# Designing a minibinder for shikimate kinase

The target is shikimate kinase from Flavobacteriales.

Target sequence: MEMCLKVFLTNIQCFECKSMVKQLFLVGYMGAGKTSTAKALSLRTGHPMIDLDEEFERREGISISDLFEQEGEATFRSKESSLLLDIAGCSSFPIVSCGGGIMANRENVQVMKAHGFVVWIDTPFEEILERLRSNPGKRPLLAAMGYPMDEYQLRAHYEHRRADYANSDERIGELTEEALQALANRINRGA

Starting binder sequence: MSNLSPEEKREELRRRLREGIREGRLKTEADRFAYFGELLEELGIDDPEERQAAWSIYWDFFPF

Folding the sequences together gives this model.
């Protein structure tokens, strides 16, 4: 098993340990709907999905927000990149929902593009703001900002992040049935 | 001085952020937000477009 992975990872052929499945990486700002999109695709295609933020928290035993507070952003970003490396190319999870800051690291972008197709879920800021006000969750930026949210601070951050997401392979502004089916077809073709 | 041009205000923000870093005053997010909030007040940055531009400068210094 371990020998198979080591030998065949220097070759693009991997039998049952790590297949040649092209993954679909969903990226976008917090509140954009990446995880709900991944779940919809999983249901439509029958392929498993993974949410990297949820998996991170499962492995660490604490929330991302608490890790930021306790160990700082640099520690989180290093561990986030390590988790991405573990999941990239893994045949068990053709559909990957990524954290809002994952595209800020150029090496992460290279890893994702080497193992699949990067799709930016580009939800307008006004819609993001409404969603975050309704359900802020435990997000590091929102925890640091405090409540109520400063709209101008958040909008500037959203716009700052858009430059990172522009490095994606595809942008989806509206998640229509046609867009979902197109993504589903892409996943099935990579299988 | 409240008579600074928008560009002069942006340059002053950058200068004050560098100064705060050198002085060890900007170690936590709470300290950074408080310091920057005071700068916005001091420079009279109230206009929506000015406030968004100012926060863009902040994020250049302290990515998140």
């Amino acid at each position: 098993m371990e020998m198979c992975l080591k030998v065949f990872l220097t070759n693009i052929q991997c039998f049952e340990c790590k297949s040649m499945v092209k993954q679909l990486f969903l990226v976008g700002y917090m509140g954009a709907g990446k995880t709900s999109t991944a779940k919809a695709l999983s249901l439509r295609t029958g392929h498993p999905m993974i949410d990297l933020d949820e998996e991170f928290e499962r492995r660490e035993g604490i929330s991302i927000s608490d890790l930021f507070e306790q160990e700082g952003e640099a520690t989180f970003r290093s561990k986030e990149s390590s988790l991405l490396l573990d999941i990239a190319g893994c045949s068990s999870f053709p559909i990957v929902s990524c954290g809002g800051g994952i595209m800020a690291n150029r090496e992460n972008v290279q890893v994702m593009k080497a193992h699949g197709f990067v799709v930016w879920i580009d939800t307008p800021f006004e819609e993001i703001l409404e969603r975050l006000r309704s359900n802020p969750g435990k997000r590091p930026l929102l925890a640091a900002m405090g409540y109520p949210m400063d709209e101008y601070q958040l909008r500037a951050h959203y716009e700052h992040r858009r430059a990172d997401y522009a490095n994606s392979d595809e942008r989806i502004g509206e998640l229509t049935e046609e867009a979902l089916q197109a993504l589903a077809n892409r996943i099935n073709r990579g299988a | 001085m409240s008579n600074l041009s928008p560009e002069e205000k942006r340059e002053e923000l950058r200068r004050r952020l560098r100064e705060g870093i050198r002085e060890g005053r900007l170690k936590t997010e709470a300290d950074r937000f408080a310091y920057f909030g005071e700068l916005l007040e001091e420079l009279g940055i109230d206009d929506p477009e000015e406030r968004q531009a100012a926060w863009s400068i902040y994020w250049d210094f302290f990515p998140f």

All structures and outcomes here are computed predictions, not measurements, and real binding may differ.

## Lysine in place of Arg51, leucine in place of Phe64

**Problem.** Do these changes make a stronger or weaker binder than the reference, meaning the best design so far?

**Solution.** A weaker one, by prediction. Arg51, on the binder's third helix, forms a salt bridge with target Asp150 and rests against Tyr152. Phe64, ending the binder's tail, packs against target Phe68, Pro140 and Leu141, while its backbone hydrogen-bonds to His157 and Arg161. The new design has no reliable placement, so neither change can be singled out.

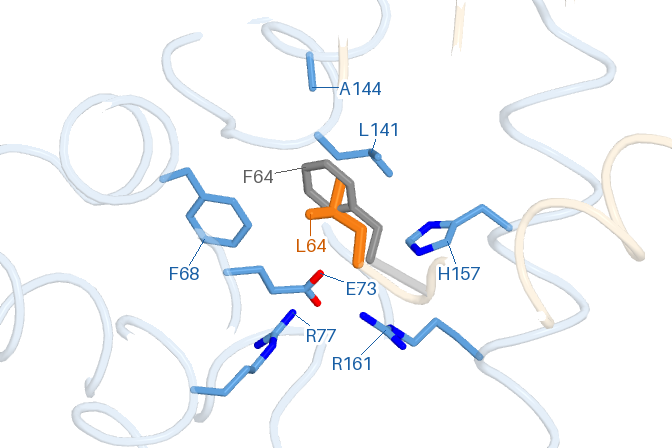
Leucine in place of Phe64 near target Phe68, Leu141, His157 and Arg161, with the old side chain gray, the new one orange and target residues blue. Here and below, any dashes link polar atoms that lie close in one sampled model; the description keeps to bonds found in a majority of the models.

## Arginine in place of both Pro48 and Pro63

**Problem.** Is there reason to worry that these arginines spoil binding?

**Solution.** Yes, binding is predicted to worsen. Pro48, on the binder's third helix, lies against target Tyr152, and Pro63, in the tail, grazes target Glu73. Losing two rigid prolines might loosen the binder, but the model cannot dock it convincingly, leaving the cause open.

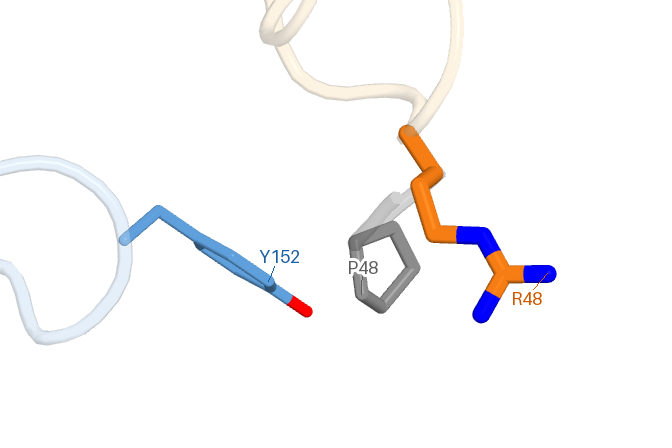
Arginine in place of Pro48, beside target Tyr152.

## Phenylalanine in place of Trp59, arginine in place of Phe64

**Problem.** Should this pair leave binding intact, or alter it?

**Solution.** Alter it, for the worse, the model predicts. Trp59, on the binder's third helix, touches target Leu141, Gln153, Ala156, His157 and His160, and hydrogen-bonds to Gln153's backbone. Phenylalanine cannot donate that bond, and arginine brings charge to Phe64's largely nonpolar site. Either could matter; no dependable pose emerges.

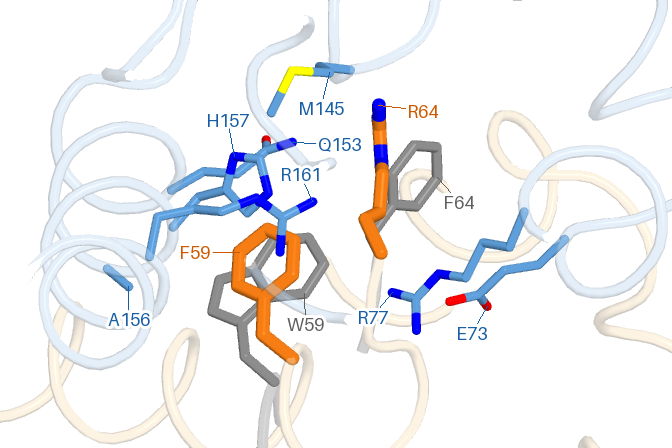
Phenylalanine in place of Trp59 and arginine in place of Phe64, near target Gln153, His157 and Arg161.

## Tyrosine in place of Phe33, valine in place of Gln52

**Problem.** Which better describes this design, stronger than the reference or weaker?

**Solution.** Stronger, by prediction. Phe33, on the binder's second helix, only packs against target Ala144, Met145 and Gln153. Tyrosine adds a hydroxyl, hydrogen-bonding to Gln153 and the backbone of Met145. On the third helix, Val52 keeps glutamine's contacts with target Arg155 and Ala156 and adds Tyr152.

Binder Asp60 also gains a hydrogen bond to target His160, and Trp59 trades Leu141 for Met145, while Glu29 and Phe64 lose packing on target Ala144 and Pro140, respectively. Either change could explain the gain. Both carry forward in the new reference.

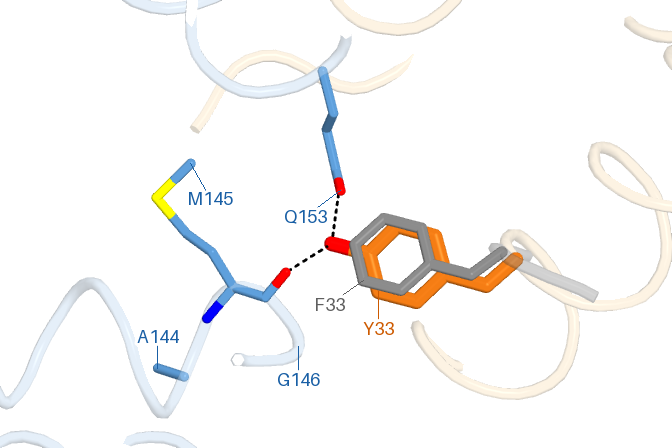
Tyrosine in place of Phe33, with target Ala144, Met145 and Gln153.

## Tyrosine in place of Trp59, histidine in place of Pro63

**Problem.** Might these changes harm binding?

**Solution.** Yes, weaker binding is expected. Tyr59 still hydrogen-bonds to target Gln153, but loses tryptophan's bond to that residue's backbone and its contact with Met145. His63 finds no lasting partner, and binder Val52 slips off target Ala156. The smaller ring may fill the site less well, though the histidine could contribute.

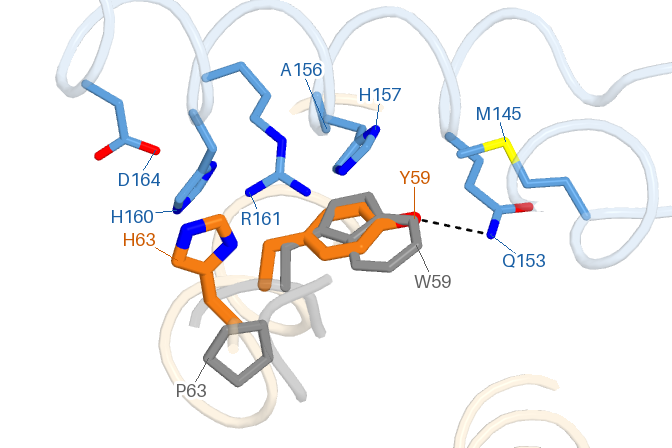
Tyrosine in place of Trp59 and histidine in place of Pro63, near target Met145, Gln153 and His160.

## Arginine in place of Glu29, tyrosine in place of Phe64

**Problem.** Does binding stay as it is, or shift?

**Solution.** It shifts, greatly for the worse, in the prediction. Glu29, on the binder's second helix, only brushes target Ala144, while Phe64 now lies among target Phe68, Glu73, Ala144 and Met145. An added hydroxyl might crowd that site, but without a credible pose the two changes cannot be separated.

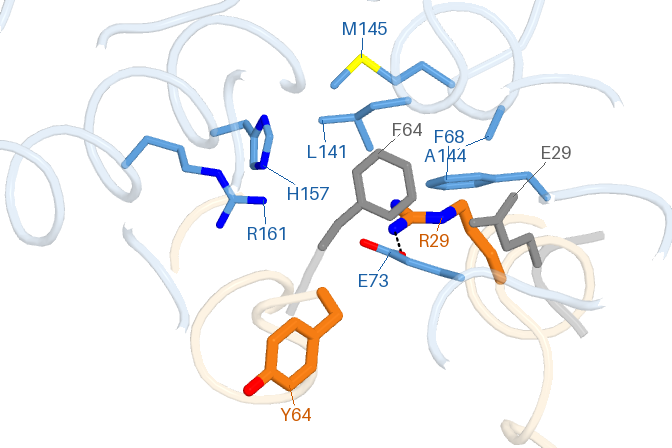
Arginine in place of Glu29 and tyrosine in place of Phe64, near target Phe68, Ala144 and Met145.

## Aspartate in place of Pro48, leucine in place of Phe64

**Problem.** Is this a stronger binder than the reference, or a weaker one?

**Solution.** A stronger one, the model predicts. Asp48 keeps proline's packing against target Tyr152 and adds a hydrogen bond to it. Leu64 leaves target Phe68, Glu73 and Met145 to rest on Leu141 and Ala144, preserving its backbone bonds. Binder Tyr33 moves its backbone-directed bond from target Met145 to Ala144, and Arg51 loses its salt bridge.

Both changes join the reference. Leu64 earlier fared worse alongside Lys51, so its company may matter; neither pairing isolates it.

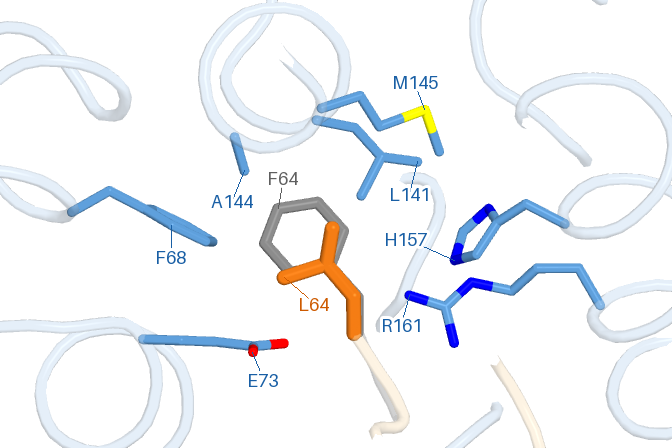
Leucine in place of Phe64, with target Phe68, Leu141, Ala144 and Met145.

## Tyrosine in place of Asp48, isoleucine in place of Pro63

**Problem.** Should we fear for binding with this pair?

**Solution.** Yes, it is predicted to become much weaker. A bulky ring replaces the small carboxylate bonded to target Tyr152, while Pro63 has no steady target contact to lose. Crowding or a looser tail could be responsible, but the model finds no trustworthy arrangement.

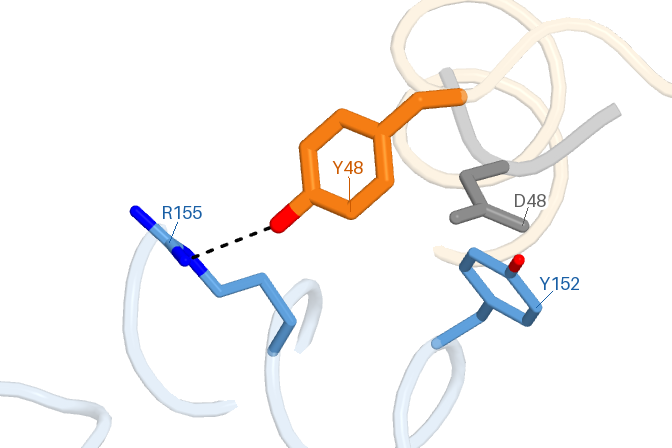
Tyrosine in place of Asp48, near target Tyr152 and Arg155.

## Tyrosine in place of Ser56

**Problem.** Should this single change preserve binding, or alter it?

**Solution.** Alter it, with a large predicted loss. Ser56, on the binder's third helix, hydrogen-bonds through its backbone to target His160. The helices probably sit too close here for an aromatic ring, although no reliable pose is available to confirm a clash.

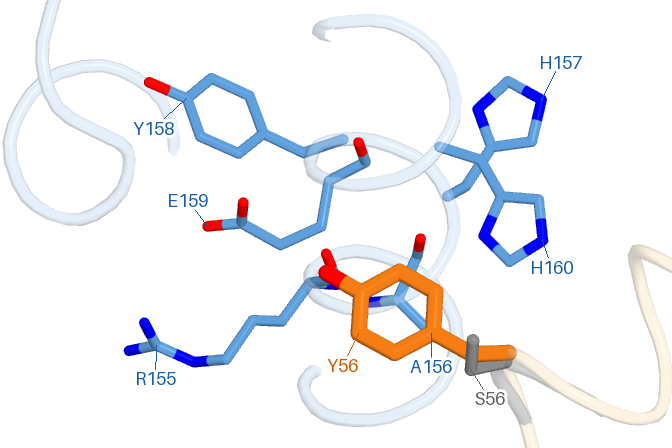
Tyrosine in place of Ser56, overlaid on the reference's pose near target Ala156, Glu159 and His160.

## Arginine in place of Glu29

**Problem.** On its own, does this change give a stronger binder or a weaker one?

**Solution.** A much stronger one, by prediction. Where glutamate only skims target Ala144, arginine packs against it and hydrogen-bonds to its backbone. A long hydrogen-bond donor plausibly suits a backbone carbonyl that glutamate cannot satisfy. Binder Tyr33 returns from Ala144 to Met145, and Arg51 gains a hydrogen bond to target Tyr152.

Arg29 carries forward. Its earlier poor showing may therefore reflect Tyr64, though the reference also differed then.

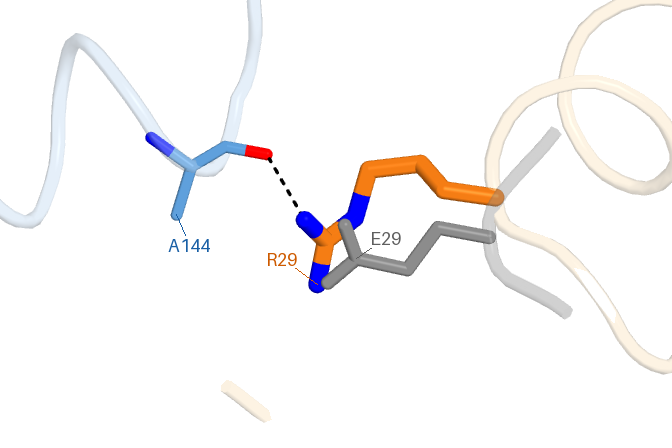
Arginine in place of Glu29, beside target Ala144.

## Glutamine in place of Arg29, arginine in place of Leu64

**Problem.** Could these changes undermine binding?

**Solution.** Yes, a steep decline is predicted. Glutamine has less reach toward target Ala144 than arginine. Leu64 lies against target Leu141, Ala144 and Met145, an unpromising place for a charge. Both explanations remain inferences, because the binder cannot be placed with confidence.

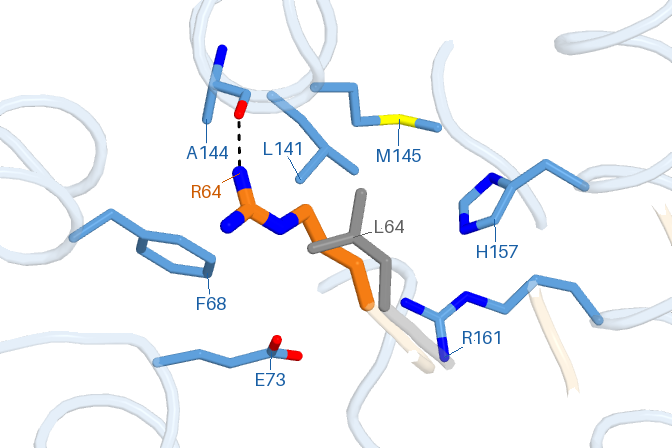
Arginine in place of Leu64, near target Leu141, Ala144, Met145 and Arg161.

## Lysine in place of Arg29, phenylalanine in place of Tyr33

**Problem.** Do these conservative changes leave binding intact?

**Solution.** No, it is expected to weaken. Lys29 keeps the bond to target Ala144's backbone but loses the packing. Phe33 still touches target Met145 but, lacking a hydroxyl, bonds to neither Met145 nor Gln153. Binder Arg51 also loses its bond to target Tyr152. Any of these losses may contribute.

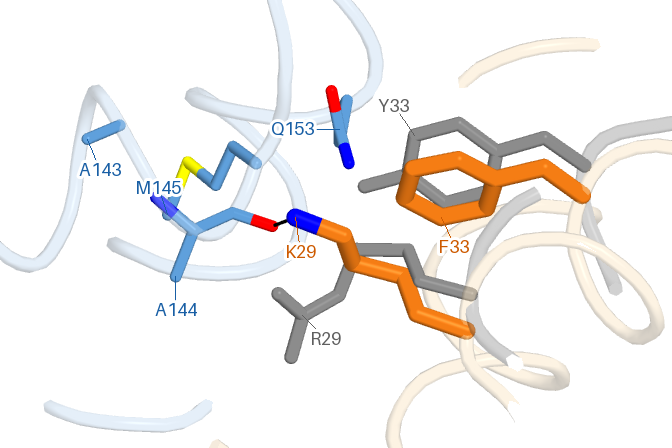
Lysine in place of Arg29 and phenylalanine in place of Tyr33, with target Ala144, Met145 and Gln153.

## Glycine in place of Ser56

**Problem.** Is this design stronger or weaker than the reference?

**Solution.** Neither; predicted binding is about the same. The bond to target His160 uses the binder's backbone, so glycine retains it. Together with the tyrosine result, this suggests that small size matters more here than serine's hydroxyl. The reference keeps Ser56.

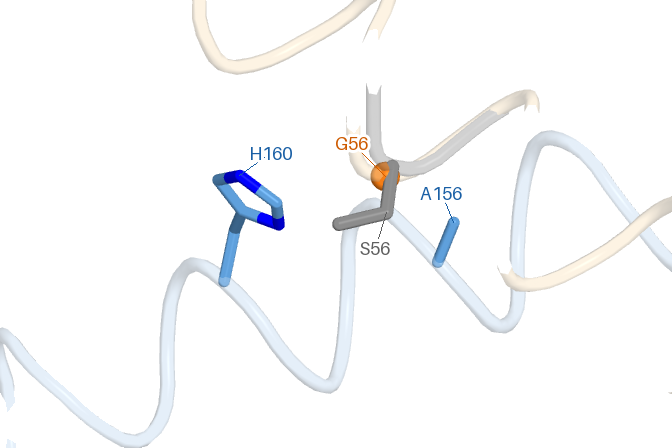
Glycine in place of Ser56, beside target Ala156 and His160.

## Tyrosine in place of Trp59

**Problem.** Is this change alone a cause for concern?

**Solution.** Yes, binding is predicted to fall sharply. Tyrosine again loses target Met145 and the bond to Gln153's backbone, despite bonding elsewhere on Gln153. Binder Arg29 also loses its bond to target Ala144, and Leu64 leaves target Leu141. Tryptophan's larger ring system seems to help hold the surrounding contacts in position.

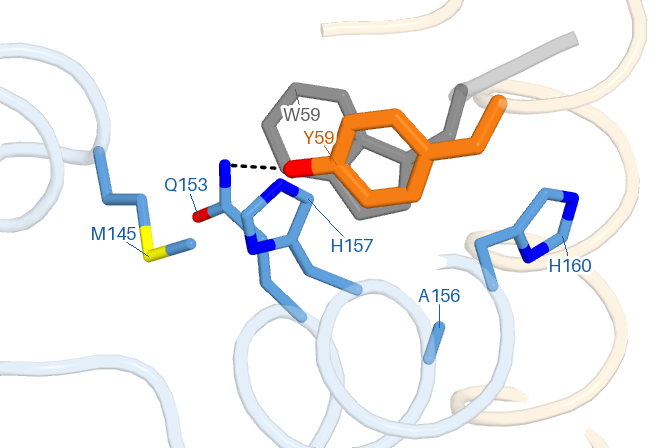
Tyrosine in place of Trp59, with target Met145, Gln153, Ala156, His157 and His160.

## Histidine in place of Asp48, valine in place of Leu64

**Problem.** Should binding hold steady, or move?

**Solution.** Move, and far downward, according to the model. Histidine replaces the carboxylate bonded to target Tyr152, and valine may be too short for leucine's patch around target Leu141. No convincing complex appears, so the cause is unresolved.

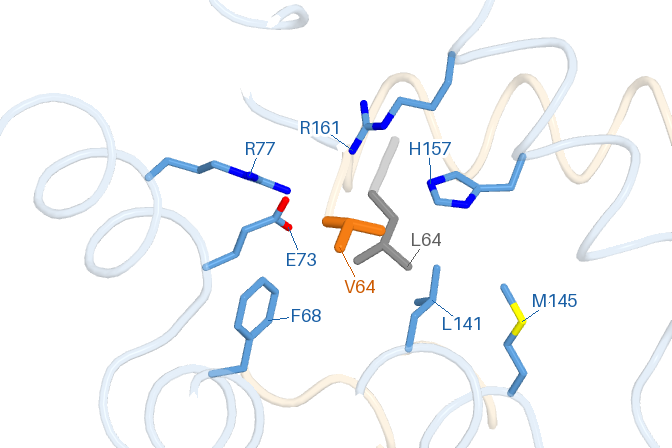
Valine in place of Leu64, near target Leu141, Met145, His157 and Arg161.

## Asparagine in place of Arg51, isoleucine in place of Leu64

**Problem.** Which fits this design, stronger binding or weaker?

**Solution.** Much weaker, by prediction. The shorter Asn51 touches target Tyr152 without hydrogen-bonding to it. Ile64, branching closer to the backbone, loses target Met145 but retains leucine's other contacts. These modest differences do not fully explain so large a drop.

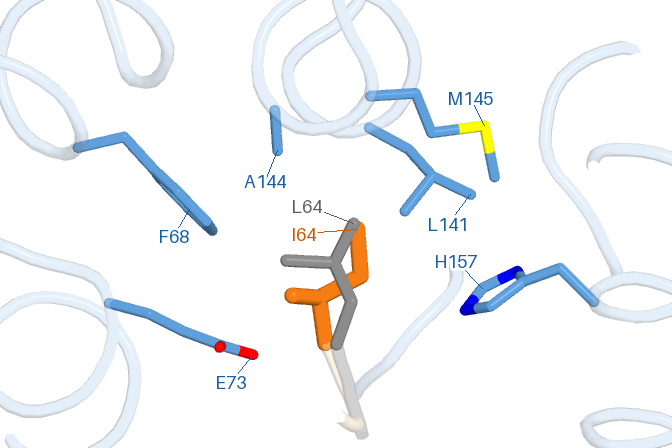
Isoleucine in place of Leu64, with target Leu141, Ala144 and Met145.

## Leucine in place of Tyr33

**Problem.** Should we worry about this change?

**Solution.** Yes, far weaker binding is expected. Leucine makes neither of tyrosine's hydrogen bonds and scarcely reaches target Met145 and Gln153. Binder Arg51 and Ser56 lose their bonds to target Tyr152 and His160, although Leu64 gains contact with target Phe68. As with Phe33, the result suggests a need for tyrosine's reach and hydroxyl.

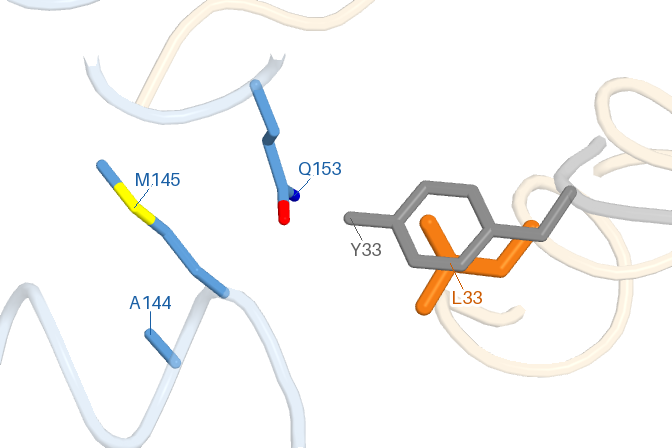
Leucine in place of Tyr33, near target Ala144, Met145 and Gln153.

## The resulting design and its interface

The best design carries Arg29, Tyr33, Asp48, Val52 and Leu64. It is predicted to bind far better than the starting binder, with a confidently modelled interface.

Final sequence: MSNLSPEEKREELRRRLREGIREGRLKTRADRYAYFGELLEELGIDDDEERVAAWSIYWDFFPL

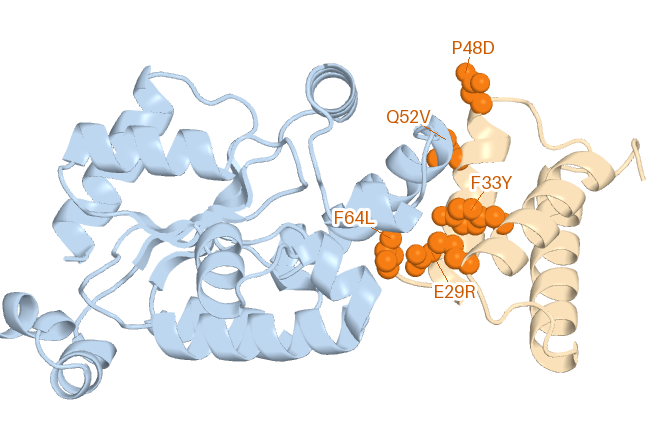
The final complex, with the target pale blue, the binder pale orange and side chains that differ from the start as orange spheres.

The predictions favor binder side chains that combine packing with hydrogen bonds. Arg29 and Tyr33 reach the target backbone at Ala144 and Met145, and Trp59 lies across the target helix from Gln153 to His160. Single changes support all three.

Around target Tyr152, the favored arrangement pairs hydrogen-bonding Asp48 and Arg51 with nonpolar Val52 and Trp55. Near target His160, it has a small residue at binder position 56 and a hydrogen bond from Asp60. Leu64 covers target Leu141, Ala144 and Met145 while its backbone engages His157 and Arg161. Positions 48, 51, 52 and 64 change only in pairs, and 55 and 60 go untested, so these preferences are less certain.

The predictions favor avoiding glutamate at 29, leucine at 33, bulk at 56 and a smaller ring at 59. More tentatively, they argue against replacing Pro63 or putting a charged or beta-branched side chain at 64.